# Fitting an antibody Fv to an AlpA family phage regulatory protein

The target was an AlpA family phage regulatory protein from Pseudohongiella sp., possibly a single domain of it.

Target sequence: MNQSTPIHLLRMPDVTKRMGVSKATIYNMINEGTFPPPVKLGERTSVFPEHEVAKLQTAIIAGASNEEVKQIVISIQETRKFGH

The site spanned loops, strands and parts of helices, with both charged and hydrophobic side chains. The binder was an antibody Fv, initially without a reliable modelled position on the target.

Starting sequences: VH: EVKLEESGGGLVQPGGSMKLSCVASGITFSNYSFSWVRQSPEKGLEWVAEIKSKSYNYATHYAASVKGRFTISRDDSKSSVYLQMNNLRPEDTGIYYCTTYNKDRDEIDYWGQGTSLTVSS VL: DIVLTQSPASLAVSLGQRATISCRASESLSLFDVKLLNWFQQRPGQPPKLLIYAGSYLGSGVPARFSGSGSGTDFSLNIHPMEEDDTAMYFCQQVLSLPLTFGGGTKLEIK

Residues are numbered sequentially along each chain. All structures and effects on binding described here were computed, not measured. Each step mutated the parent sequence, meaning the best design up to that point.

## Step 1: heavy-chain R105Y, light-chain D33E

Heavy-chain R105Y and light-chain D33E were predicted to be tolerated, leaving the parent sequence unchanged. One replaced a positive charge in CDR-H3 with an aromatic ring, and the other lengthened an acid in CDR-L1. Neither design could be placed reliably enough to compare contacts.

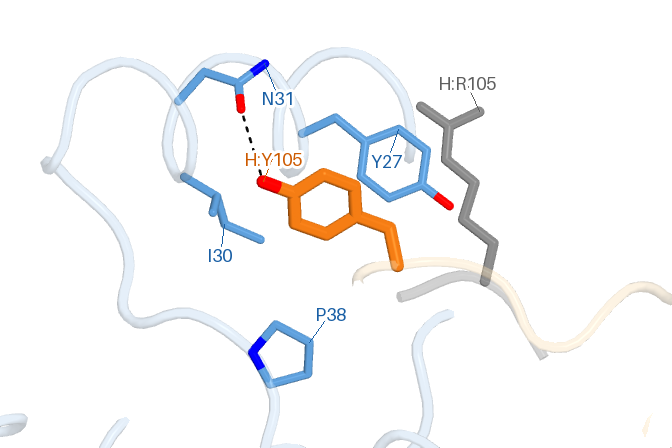
Heavy-chain R105Y, with the old side chain in gray, the new one in orange and target Y27, I30, N31 and P38 in blue. Each close-up shows one of several predicted models, with close polar atoms joined by dashes; some don't hold up in repeat predictions, and the text doesn't count them.

## Step 2: light-chain A54E

Light-chain A54E came out behind in the prediction and was dropped. It added bulk and negative charge to CDR-L2, but with no dependable complex, contacts could not explain the result.

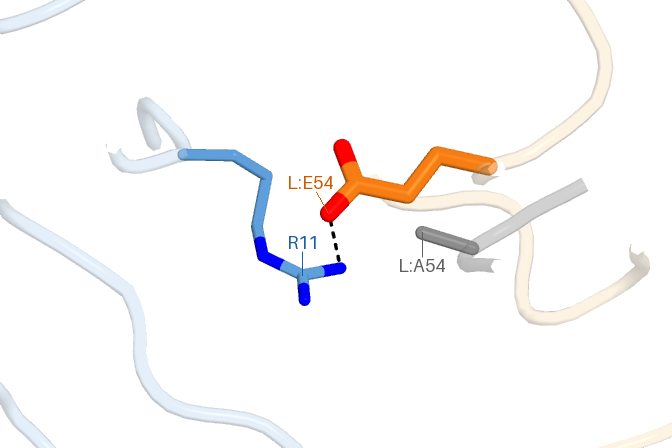
Light-chain A54E with target R11.

## Step 3: light-chain F32L and L100H

Together, light-chain F32L and L100H were predicted to be damaging and were not kept. CDR-L1 lost an aromatic ring and CDR-L3 gained a polar one. The binding geometry remained unresolved, as did the cause.

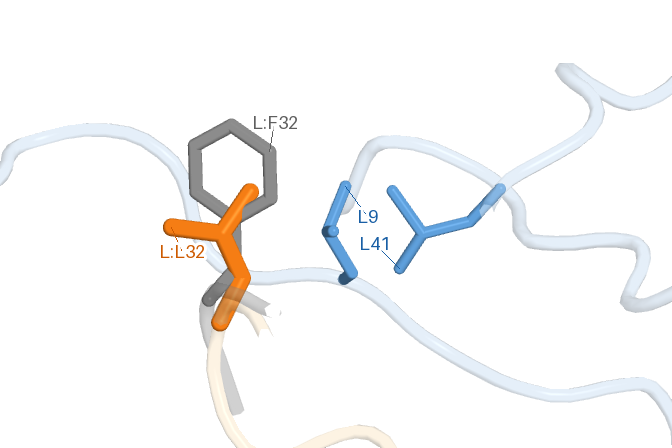
Light-chain F32L with target L9 and L41.

## Step 4: light-chain L98I and L100Y

The prediction put light-chain L98I and L100Y behind the parent sequence, which stayed in place. These CDR-L3 leucines became a beta-branched residue and a larger aromatic one, again without trustworthy contacts to interpret.

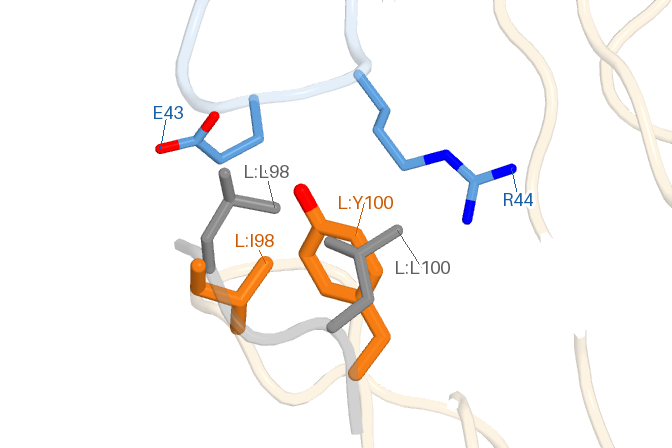
Light-chain L98I and L100Y with target E43 and R44.

## Step 5: heavy-chain K103D

Heavy-chain K103D was predicted to be advantageous and entered the parent sequence. The Fv now took a well-defined position, in which this CDR-H3 aspartate formed a salt bridge with target K40 and a backbone hydrogen bond to target S46. The original lysine may have been repelled by target K40, so that reversing its charge turned repulsion into attraction.

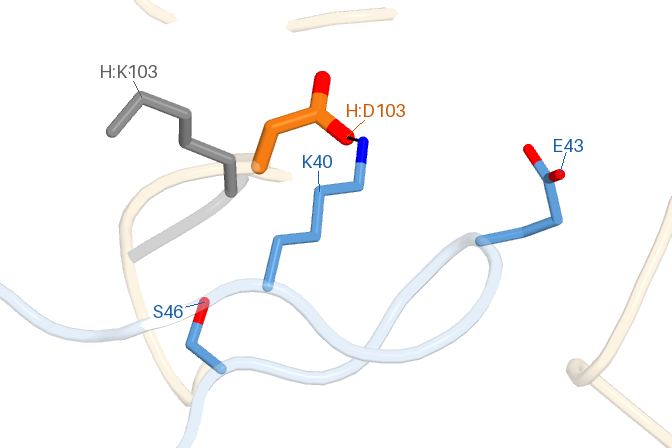
Heavy-chain K103D with target K40, E43 and S46.

## Step 6: heavy-chain K52D, light-chain L98Y

Pairing heavy-chain K52D with light-chain L98Y was predicted to be damaging, and both were discarded. The CDR-H2 lysine had sat near the like charge of target K40, while the CDR-L3 leucine had rested against target E43. An acid might have relieved that repulsion, yet the variant lost its defined position, and neither mutation could be singled out.

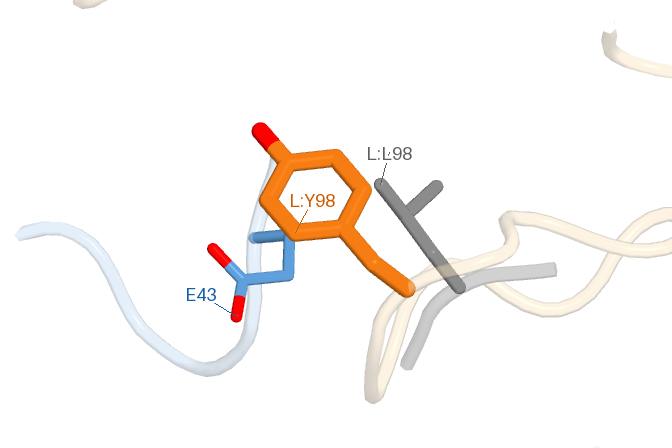
Light-chain L98Y with target E43.

## Step 7: heavy-chain D103N, light-chain Y53R

Heavy-chain D103N with light-chain Y53R fell behind in the prediction and was set aside. The complex became uncertain. Asparagine lacked the charge for the salt bridge to target K40, and arginine put a positive charge where the framework tyrosine had leaned on target R11. Either could have been responsible.

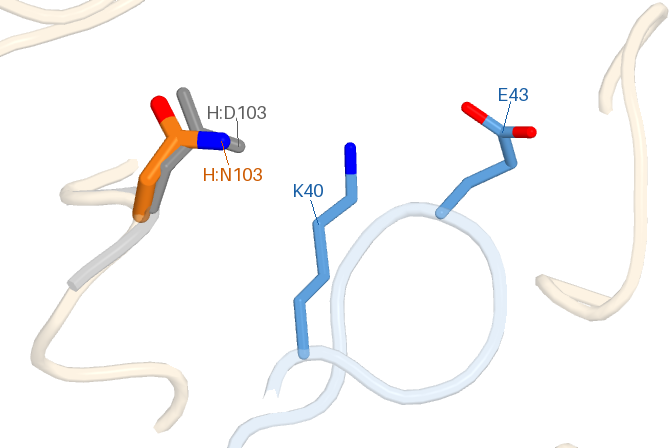
Heavy-chain D103N with target K40 and E43.

## Step 8: heavy-chain R105L, light-chain D33H and L36Q

The combination of heavy-chain R105L with light-chain D33H and L36Q was predicted to be damaging and went no further. Heavy-chain R105 had packed against target Y27, which leucine only grazed. Light-chain D33 had hydrogen-bonded to target H8 and the backbone of target L9, whereas histidine held no lasting contact. Light-chain L36Q traded packing on target T45 for a hydrogen bond. Light-chain F32 and Y57 also lost their packing on target I7 and D14, respectively, so the losses probably outweighed the new bond.

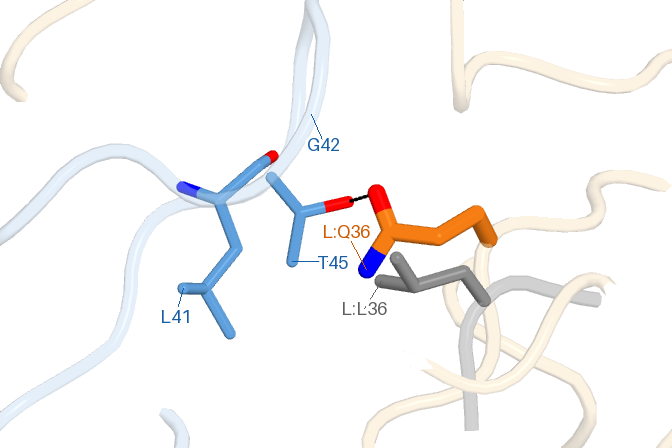
Light-chain L36Q with target L41, G42 and T45.

## Step 9: heavy-chain S35Y, light-chain V34F

With heavy-chain S35Y and light-chain V34F, the design came out behind in the prediction and was not retained. The CDR-H1 serine had only brushed target R44, while the CDR-L1 valine had nestled against target L9, L41 and V47. The variant could not be placed reliably, perhaps because one or both sites lacked room for a ring.

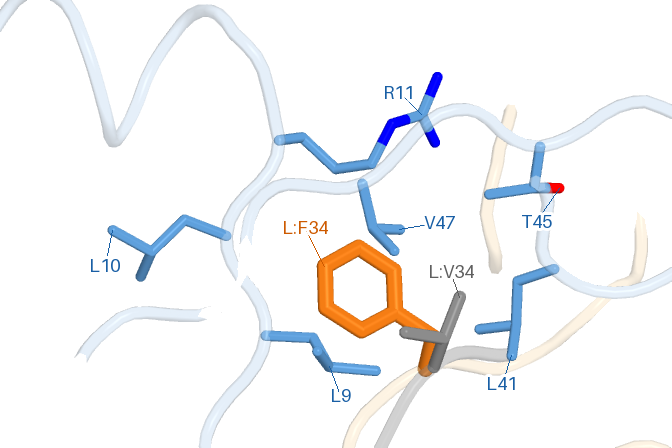
Light-chain V34F with target residues including L9, L41 and V47.

## Step 10: light-chain D33L, L96F and L98G

Light-chain D33L, L96F and L98G were jointly predicted to be damaging, so the parent sequence stood. Leucine could not replace the aspartate's hydrogen bonds to target H8 and L9, and light-chain F32 again lost target I7. In CDR-L3, phenylalanine skimmed target G42 and E43 as leucine had, while glycine exchanged packing on target E43 for a backbone hydrogen bond. The CDR-L1 losses were a plausible cause, though not an isolated one.

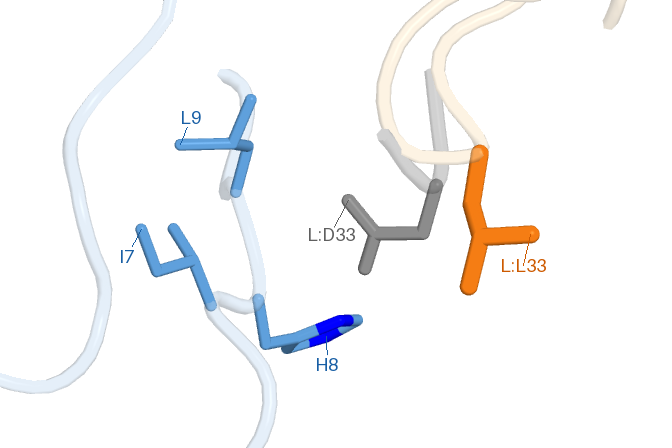
Light-chain D33L with target I7, H8 and L9.

## Step 11: heavy-chain D103S, light-chain L31F

The prediction placed heavy-chain D103S with light-chain L31F behind, and neither was kept. Serine removed the charge that had paired with target K40, and phenylalanine enlarged a CDR-L1 residue lying against target L41. As in step 7, the complex became uncertain when the aspartate went, but a second mutation again clouded the inference.

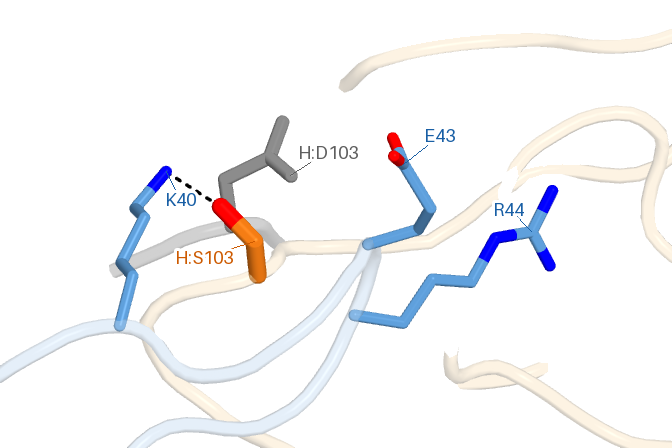
Heavy-chain D103S with target K40, E43 and R44.

## Step 12: heavy-chain Y101F, light-chain L31K

Heavy-chain Y101F and light-chain L31K came out ahead in the prediction and were carried forward. The CDR-H3 ring still lay against target R44, although its hydrogen bond disappeared with the hydroxyl. The lysine, whose long stem is nonpolar, packed against target L41 as leucine had. These contacts did not explain the gain.

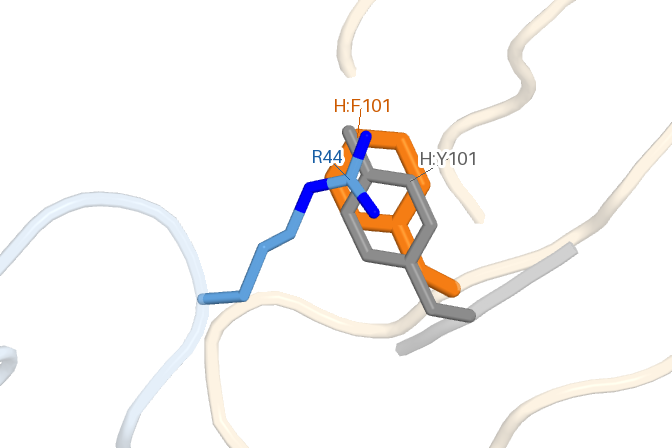
Heavy-chain Y101F with target R44.

## Step 13: light-chain Y57S and V95D

Light-chain Y57S and V95D came out about level in the prediction and were not adopted. In CDR-L2, serine gave up the tyrosine's packing on target R11, P13 and D14 and its hydrogen bond to the last of these. In CDR-L3, aspartate kept the valine's contacts and added hydrogen bonds to target T45 and the backbone of target E43 and R44. Heavy-chain D106 also lost its bond to the backbone of target S46 while gaining contacts with target M12 and Y27. Gains and losses may have cancelled.

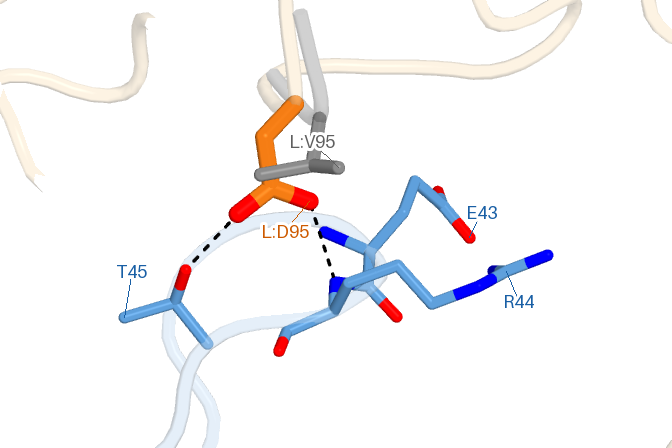
Light-chain V95D with target E43, R44 and T45.

## Step 14: heavy-chain D109E, light-chain Y53Q and S97K

Heavy-chain D109E with light-chain Y53Q and S97K was predicted to be advantageous, giving a new parent sequence. The longer CDR-H3 acid formed a salt bridge with target R44, where aspartate had made no stable contact. Glutamine replaced ring packing on target R11 with a hydrogen bond, while the CDR-L3 lysine, like serine, hardly met target E43.

Heavy-chain D106 gained contacts with target M12 and Y27, and both it and heavy-chain D103 lost hydrogen bonds to target S46. Better pairing with the target's arginines was a plausible reason for the shared gain.

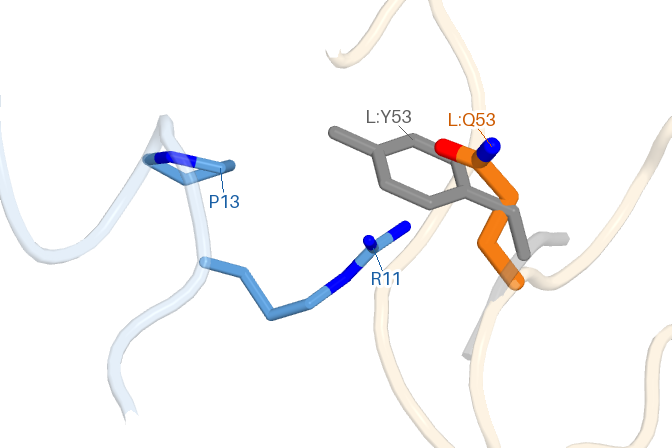
Light-chain Y53Q with target R11 and P13.

## Step 15: heavy-chain I108D, light-chain Q53E

The prediction put heavy-chain I108D and light-chain Q53E ahead, and both were retained. Glutamate turned the hydrogen bond with target R11 into a salt bridge. Heavy-chain position 108 made no persistent contact before or after, but its CDR-H3 neighbour D106 took over the salt bridge to target K40 from heavy-chain D103 and packed against target R44 and T45.

Target R44 lost both a salt bridge with heavy-chain E50 and an unfavorable approach to heavy-chain K52. The added negative charge probably suited this basic surface, although the two mutations were not tested separately.

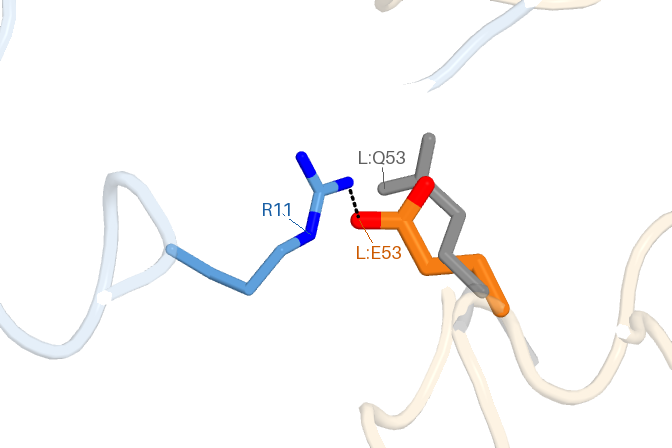
Light-chain Q53E with target R11.

## Step 16: heavy-chain S35L, light-chain D33Y

Heavy-chain S35L and light-chain D33Y were predicted to be damaging and were left out. Leucine packed against target R44 more fully than serine had, and heavy-chain E50 no longer sat near the like charge of target E43. However, tyrosine lost the aspartate's hydrogen bonds to target H8 and L9, and light-chain F32 lost target I7. Those losses appeared to dominate.

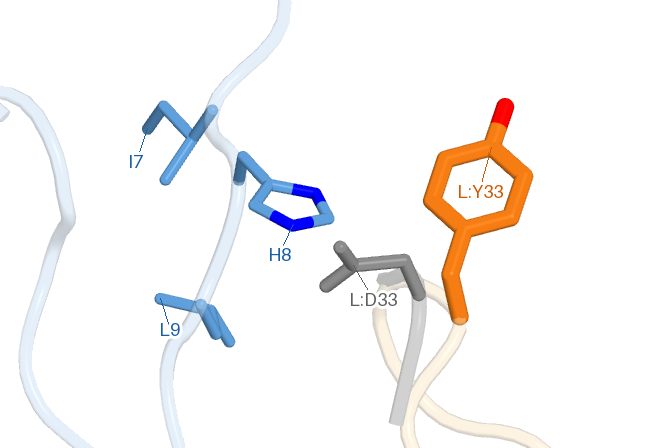
Light-chain D33Y with target I7, H8 and L9.

## The resulting design

The best design came from step 15 and stood far ahead of the start in the prediction, with a confidently modelled interface. It carried heavy-chain Y101F, K103D, I108D and D109E, and light-chain L31K, Y53E and S97K.

Final sequences: VH: EVKLEESGGGLVQPGGSMKLSCVASGITFSNYSFSWVRQSPEKGLEWVAEIKSKSYNYATHYAASVKGRFTISRDDSKSSVYLQMNNLRPEDTGIYYCTTFNDDRDEDEYWGQGTSLTVSS VL: DIVLTQSPASLAVSLGQRATISCRASESLSKFDVKLLNWFQQRPGQPPKLLIEAGSYLGSGVPARFSGSGSGTDFSLNIHPMEEDDTAMYFCQQVLKLPLTFGGGTKLEIK

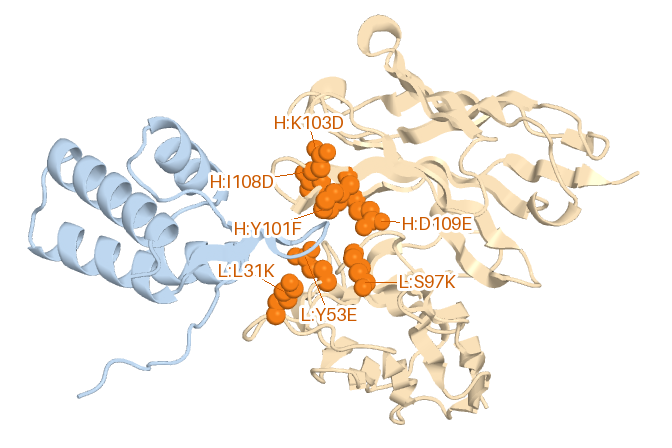
The whole final complex, with the target in pale blue, the binder in pale orange and side chains that differ from the start as orange spheres.

## What this target wants from a binder

Above all, the predictions favored acids facing the target's basic residues: heavy-chain D106, E107 and E109 met target K40, K23 and R44, respectively, and light-chain E53 met target R11. Aspartate at heavy-chain 103 gave the only gain traceable to a single mutation, even though its salt bridge later passed to a neighbour.

Nonpolar packing surrounded these charges. Heavy-chain F101 lay on target R44, light-chain F32, V34 and L36 covered target I7, L9, L41 and V47, and light-chain L98 and L100 rested on target E43. Light-chain Y57 covered target R11, P13 and D14, though its loss was tolerated alongside light-chain V95D. Light-chain D33 supplied a small hydrogen-bond acceptor for target H8 and the adjacent backbone.

The predictions argued against histidine, leucine or tyrosine at light-chain 33, loss of the acid at heavy-chain 103, arginine at light-chain 53, and aromatic rings at light-chain 31, 34 or 98. Each of these cautions came from combined mutations, and the most consistent was to preserve the hydrogen bonds of light-chain D33.